Substitutions in a minibinder directed at Saccharolobus solfataricus Spt5

Target, transcription elongation factor Spt5: MEKPNMRNYYAIKVVGGQEINVALMLEERIKTNNIKGIYAIIVPPNLKGYVVLEAEGLHIVKPLIAGIRNARGLAQGLLPRDEILKIVSRKTVGPTVKPGDVVEVISGPFRGTQAQVIRVEEAKGEVVLNILESAFPLQVTVPLDQIKVSKR

Starting binder, 82 residues: DSDYKLLLEGDLLGMPMKIYQDEDDPDKFTVVLIDDDGNRYRYTAEADPDDEENIWRAILYDPDDPDNPMHIILQVDPDFLN

Structure prediction before any mutation:
């Protein structure tokens, strides 16, 4: 039995320059016909002439794109995960940490010190630390890319 | 120094996704994707949170390549809006 939330990635060939217009027409069709099993419509920043659909399966995608102006059909096959990851910029803001974790500061004025995470400001890409090697309580906020998780 | 409110948790591109709204500017958003290795991908975003059709439109800007945004349209499950 196939899982109801399985996610596959389909590239729709479109007329270059019409990617956003095709995406909006697909959105309107999904809304008007109350179509289920389409999770996202993505216009990739570096892939001209294509719109990417995240969907349950081909049986939903094919009827959806039929007759859409400036849509030229599906690209052959599913997009493999490696190609999907190329759509996402691979810029990272730092390691995954949580309150209570012990980390080492790897740059800045506290470089080389051990600290305990008080909280993570994920929207800002920052972390609030309690510096463990201080003679008195010292709380600092640093970018996540200035820390690494400490090993025991 | 604005605080951010977690607006939505979900999945995008096969990765856990969190969307935060700036508490001082309701038109400003940050989107964070986290892969299986723990790498974080952070975007600033423009979105229309008043979409009554359970569809969320957003333009995601990569801080290192802001002239080439990613446009997304998500079908949002109403149970994840709060």
């Amino acid at each position: 039995m196939e899982k109801p939330n399985m996610r596959n990635y389909y590239a729709i060939k479109v007329v270059g320059g019409q990617e956003i217009n095709v995406a909006l027409m697909l959105e309107e069709r999904i809304k008007t016909n109350n179509i289920k099993g389409i999770y996202a419509i993505i216009v990739p920043p570096n892939l001209k002439g294509y719109v990417v659909l995240e969907a349950e399966g081909l049986h939903i995608v094919k009827p959806l794109i039929a007759g859409i102006r400036n849509a030229r059909g599906l690209a052959q096959g599913l997009l493999p995960r490696d190609e999907i990851l190329k759509i996402v910029s691979r810029k990272t803001v730092g390691p995954t940490v949580k309150p209570g974790d012990v980390v080492e500061v790897i740059s800045g004025p506290f470089r080389g010190t051990q600290a305990q995470v008080i909280r993570v400001e994920e929207a800002k890409g920052e972390v609030v630390l309690n510096i463990l090697e201080s003679a008195f309580p010292l709380q600092v906020t640093v970018p996540l890319d200035q820390i690494k998780v400490s090993k025991r | 120094d604005s605080d951010y409110k977690l607006l939505l948790e979900g999945d995008l591109l096969g990765m856990p996704m969190k969307i935060y709204q700036d508490e001082d500017d309701p038109d400003k958003f940050t989107v964070v994707l986290i892969d299986d290795d723990g790498n974080r991908y952070r975007y600033t975003a423009e979105a229309d949170p008043d979409d009554e059709e359970n569809i969320w439109r957003a333009i995601l800007y990569d801080p290192d390549d802001p002239d080439n945004p990613m446009h997304i349209i998500l079908q949002v499950d109403p149970d994840f809006l709060n």

In the starting complex, binder strand 6 pairs with target strand Y39–V43, beside the target helix bearing I20, E27 and K31. Binder strand 4 follows the target loop R90–T96. The binder loop D11–M15 lies against target I42, I84, L85 and V88, while the binder's N-terminal strands face target E122–K124. All structures and binding effects here are computed, and experiments would be needed to confirm them. Each trial starts from, and is compared with, the best design so far.

1. M15→W is predicted to be harmful. The methionine, in a binder loop, rests against target L85 and V88. Tryptophan keeps L85 but meets R81 in place of V88, and a backbone hydrogen bond to target Y9 shifts from binder G14 to L13. The rigid ring may fit this helix surface less well than a flexible chain. M15 is retained.

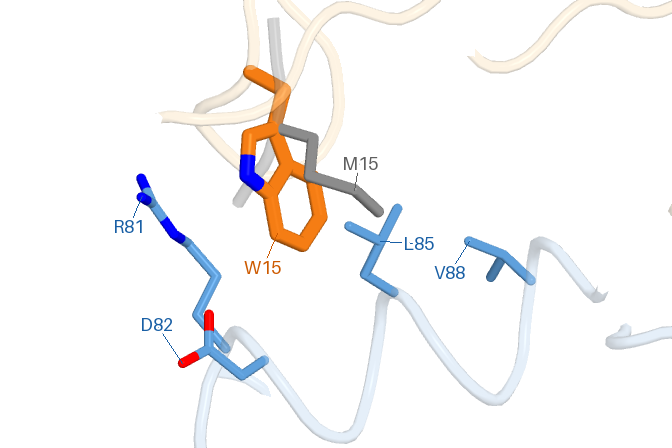
Binder M15→W near target R81, L85 and V88, with the old side chain gray, the new one orange and target residues blue. Each close-up shows one of several predicted models, with close polar atoms joined by dashes; the text counts only contacts that most of the models share.

2. N68→V + Q75→F gives a predicted gain. In binder strand 6, Q75 offers only a backbone hydrogen bond to target Y39. Phenylalanine preserves that bond and settles among target E27, I30, I38, Y39 and I41, plausibly covering a largely nonpolar patch between helix and strand. In the preceding binder loop, valine sits against target P45, which asparagine only grazes. Their separate contributions are unresolved, and both substitutions are carried forward.

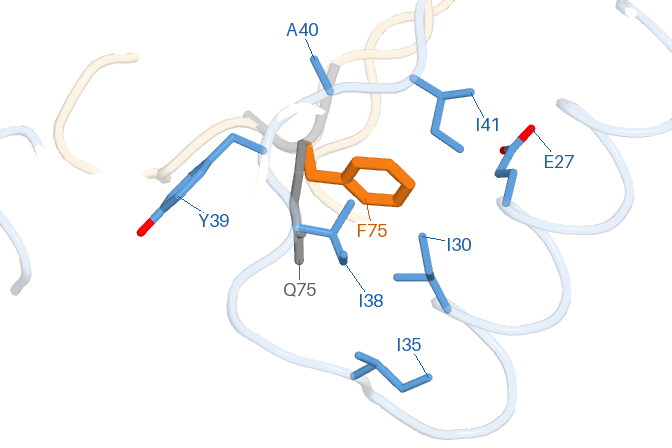
Binder Q75→F with target E27, I30, I38, Y39 and I41.

3. D3→K + D22→S + N39→R + R40→V leaves predicted binding about the same. In binder strand 4, valine gives up the arginine's salt bridge to target E122 and hydrogen bond to P95, but keeps V93 and adds a backbone bond to G94. Binder position 3 loses its salt bridge to target K124, position 39 still touches target T92, and position 22 has no lasting contact either way. The lost interactions appear dispensable or compensated. The set is not adopted.

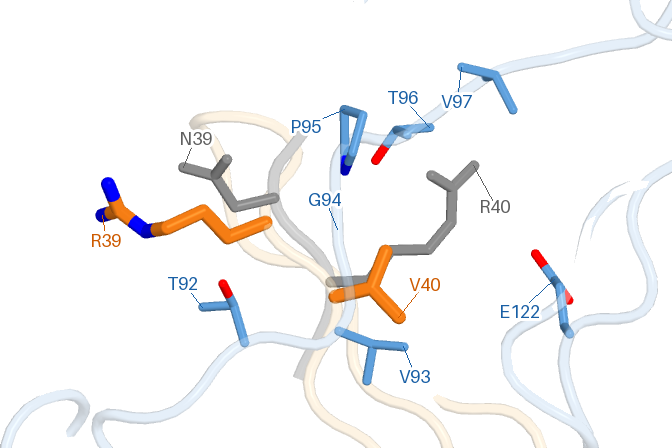
Binder R40→V and N39→R with target T92–V97 and E122.

4. S2→E is predicted to be harmless but brings no advantage. Binder position 2 loses its backbone hydrogen bond to target K124 and only brushes E121, while binder D1 gains hydrogen bonds to target E121 and A123. The N-terminus seems able to trade one arrangement for another. The best design so far is unchanged.

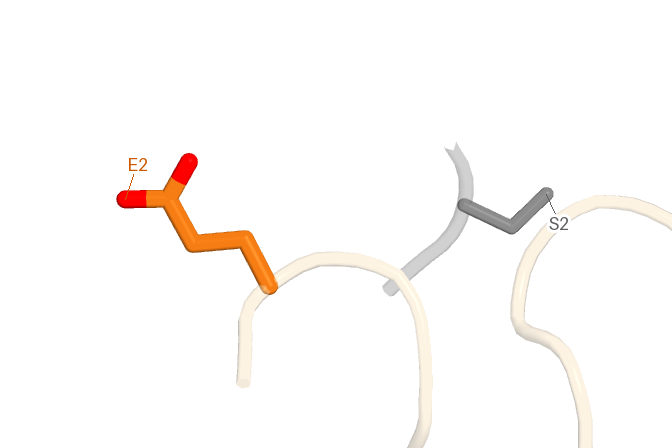
Binder S2→E, with the old binder laid onto the new pose and no target residue near enough to be drawn.

5. D3→K + R40→V is predicted to be neutral. The salt bridges to target K124 and E122 again disappear, while binder V40 maintains the backbone pairing with target V93. This suggests that the main chain at position 40 matters more than its charge. The pair is not taken up here.

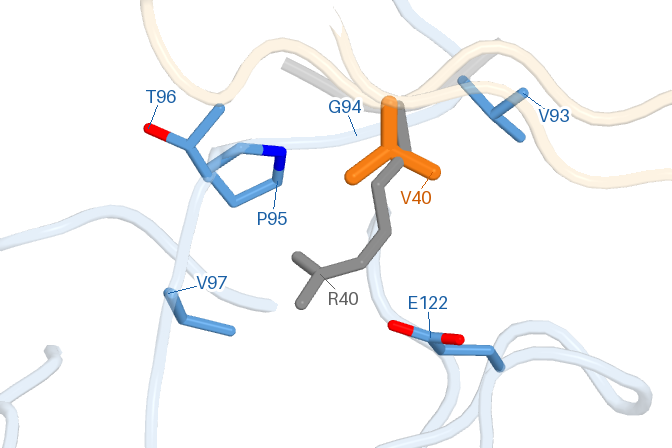
Binder R40→V with target V93–V97 and E122.

6. D3→K + D50→E + V68→N + F75→Q is predicted to destabilize the complex. Binder Q75 only skims the patch that phenylalanine fills, and its backbone bond to target Y39 is lost. Binder N68 exchanges target P45 for a hydrogen bond to N46, binder E50 scarcely reaches target L24, and binder K3 lacks the bridge to target K124. Since D3→K is tolerated in trials 3 and 5, undoing trial 2 is the likeliest cause, although no substitution is isolated. All four are discarded.

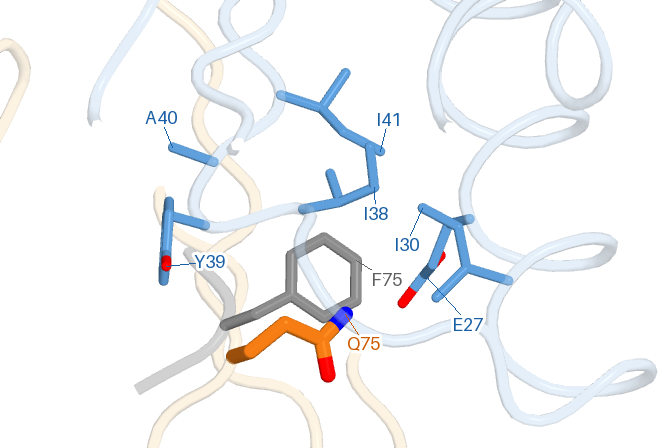
Binder F75→Q with target E27, I30 and I38–I41.

7. Y4→F makes no appreciable difference to predicted binding. In binder strand 1, either ring lies against target A123 and K124, so the hydroxyl group probably contributes little. Tyrosine stays.

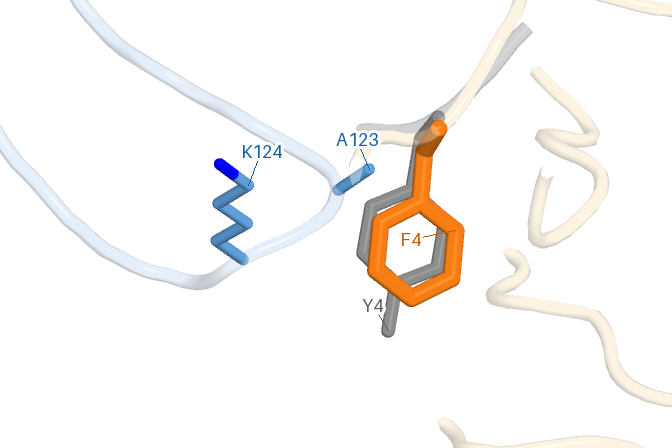
Binder Y4→F with target A123 and K124.

8. With S2→E + D3→K + R40→V + F80→W, the design is predicted to bind better. The contacts do not explain why. Binder positions 2 and 3 lose their hydrogen bond and salt bridge to target K124. Binder V40 loses the arginine's interactions and makes only glancing contact with target K91 and V93. Near the binder's C-terminus, F80 touches target K3, whereas W80 just reaches target R7. The first three substitutions are neutral in trials 4 and 5, but F80→W is not tested alone, so the gain belongs to the combination. All four are carried forward.

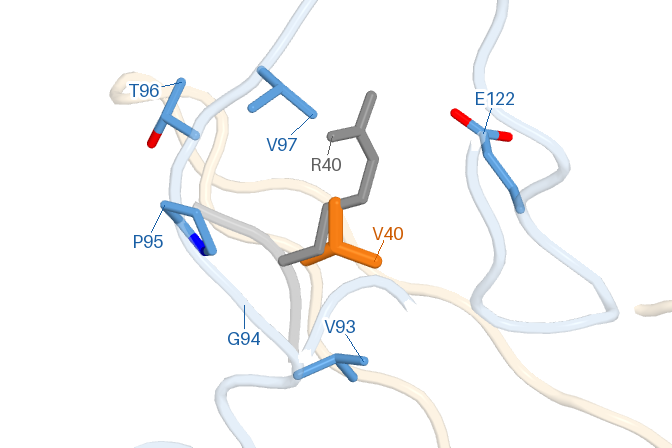
Binder R40→V beside target V93, G94, P95, T96 and E122.

9. L74→H + F75→I produces a large predicted loss. Beforehand, binder L74 lies at the fringe of target Y39 and A40, and binder F75 occupies the patch around target I30 and I41. The variant cannot be placed reliably on the target, so its contacts are unknown. Removing the phenyl ring, adding a polar neighbour, or both may unsettle strand 6. Neither substitution is kept.

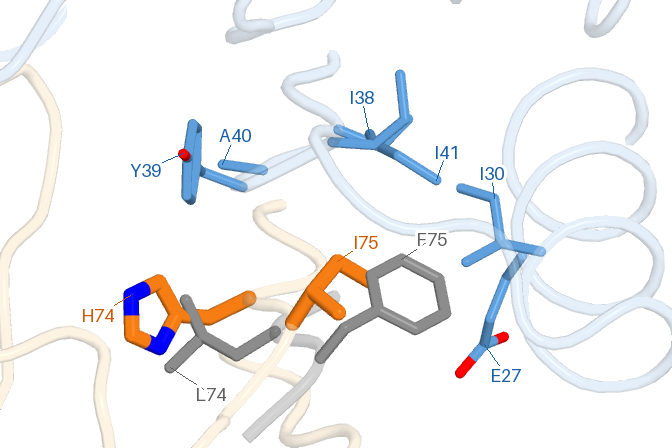
Binder F75→I and L74→H with target E27, I30 and I38–I41.

10. Y20→N is predicted to be harmless. The tyrosine in binder strand 2 leans on target A123, whereas asparagine finds no persistent partner. That contact may be minor, or offset by new ones such as binder L33 with target V88. With no gain, Y20 remains.

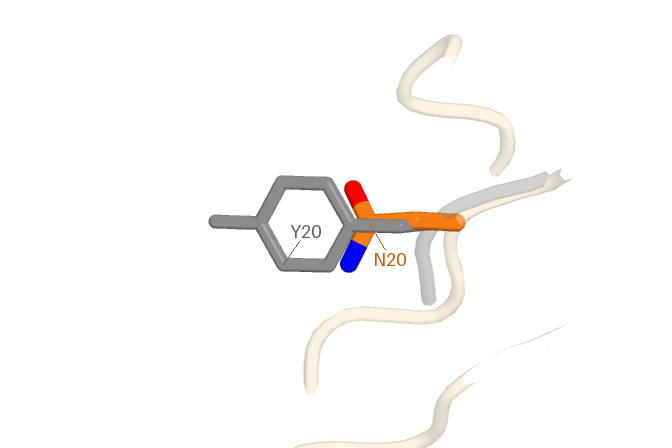
Binder Y20→N, with the old binder superimposed on the new pose and no target residue close enough to show.

11. V68→Y has little effect on predicted binding. This binder loop position moves its contact from target P45 to the adjacent N46. Its acceptance of both a small branched side chain and a large ring argues against a tight pocket. Valine is retained.

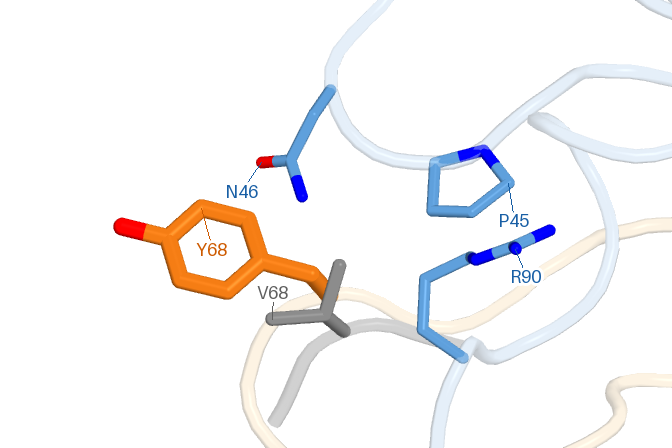
Binder V68→Y with target P45, N46 and R90.

12. The variant L12→F + K18→E + T30→L + H71→R is predicted to bind worse. In binder strand 2, E18 replaces a salt bridge to target E122 with a pair of nearby negative charges. In binder strand 6, R71 keeps target I20 and the backbone bond to V43, but no longer nestles against V43. Binder F12 gains contact with target A40 and I42, and binder L30 with target E122, apparently without compensating. Repulsion and looser strand 6 packing are both plausible causes, but cannot be separated. The set is dropped.

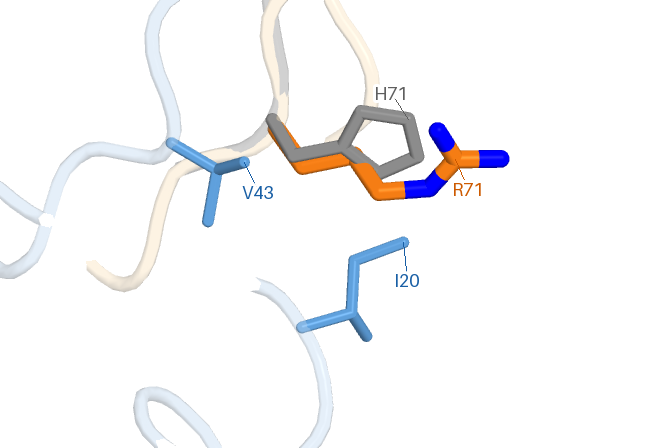
Binder H71→R with target I20 and V43.

13. Y41→I is predicted to be slightly helpful. In binder strand 4, tyrosine touches target V88 and S89, while isoleucine lies against R90. A β-branched residue favors an extended backbone and may steady this strand along the target loop. Contacts also shift elsewhere, with binder L13 exchanging target I84 for Y9 and L85, so the cause of this small gain is uncertain. The substitution is carried forward.

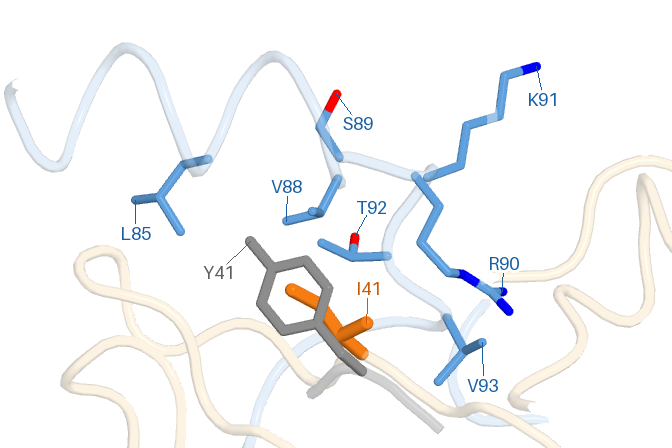
Binder Y41→I with target L85 and V88–V93.

14. L13→F + H71→K results in a predicted loss. In the binder loop, phenylalanine keeps target I42 and the backbone bonds to E54 and R81, but trades Y9 and L85 for I84 and V88. Binder K71, like arginine in trial 12, loses packing against target V43 while preserving the backbone bond. Binder strand 4 also loses backbone bonds to target G94 and T96. A long cationic side chain may suit position 71 poorly, though it is never tested alone. Neither substitution is adopted.

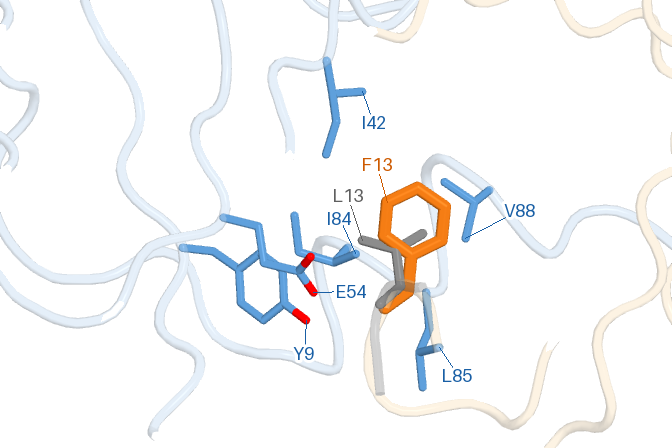
Binder L13→F with target Y9, I42, E54, I84, L85 and V88.

The best design overall comes from trial 13. It carries S2→E + D3→K + R40→V + Y41→I + N68→V + Q75→F + F80→W and is predicted to bind far better than the starting design, with a confidently modelled interface.

Final binder: DEKYKLLLEGDLLGMPMKIYQDEDDPDKFTVVLIDDDGNVIRYTAEADPDDEENIWRAILYDPDDPDVPMHIILFVDPDWLN

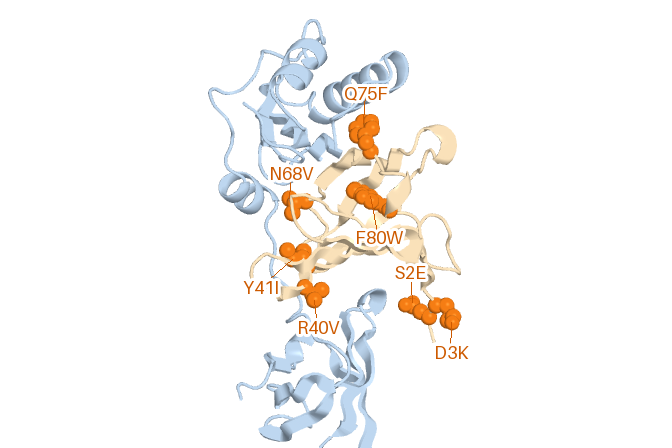
The final complex, with the target pale blue, the binder pale orange and side chains that differ from the start as orange spheres.

The predictions favor a binder that pairs its backbone with two stretches of Spt5 and places nonpolar side chains alongside. Binder H71, I73 and F75 hydrogen-bond to target V43, I41 and Y39, respectively. The favored strand has histidine at 71, aliphatic residues at 72–74 and phenylalanine at 75, facing the patch around target I30, I38 and I41. Along target R90–T96, binder G38 and V40 supply backbone pairing, and isoleucine is slightly preferred to tyrosine at 41. The best design also retains binder L13 and M15 in the loop beside the target's R81–V88 helix, and a positive charge at binder position 18 opposite target E122.

Binder positions 2, 3, 4, 20, 40 and 68 tolerate some change, and W80 is favored only as part of a combination. The predictions disfavor tryptophan at binder position 15. On the less direct evidence of combined substitutions, they also argue against replacing binder F75, or introducing histidine at 74, phenylalanine at 13, arginine or lysine at 71, or a negative charge at 18.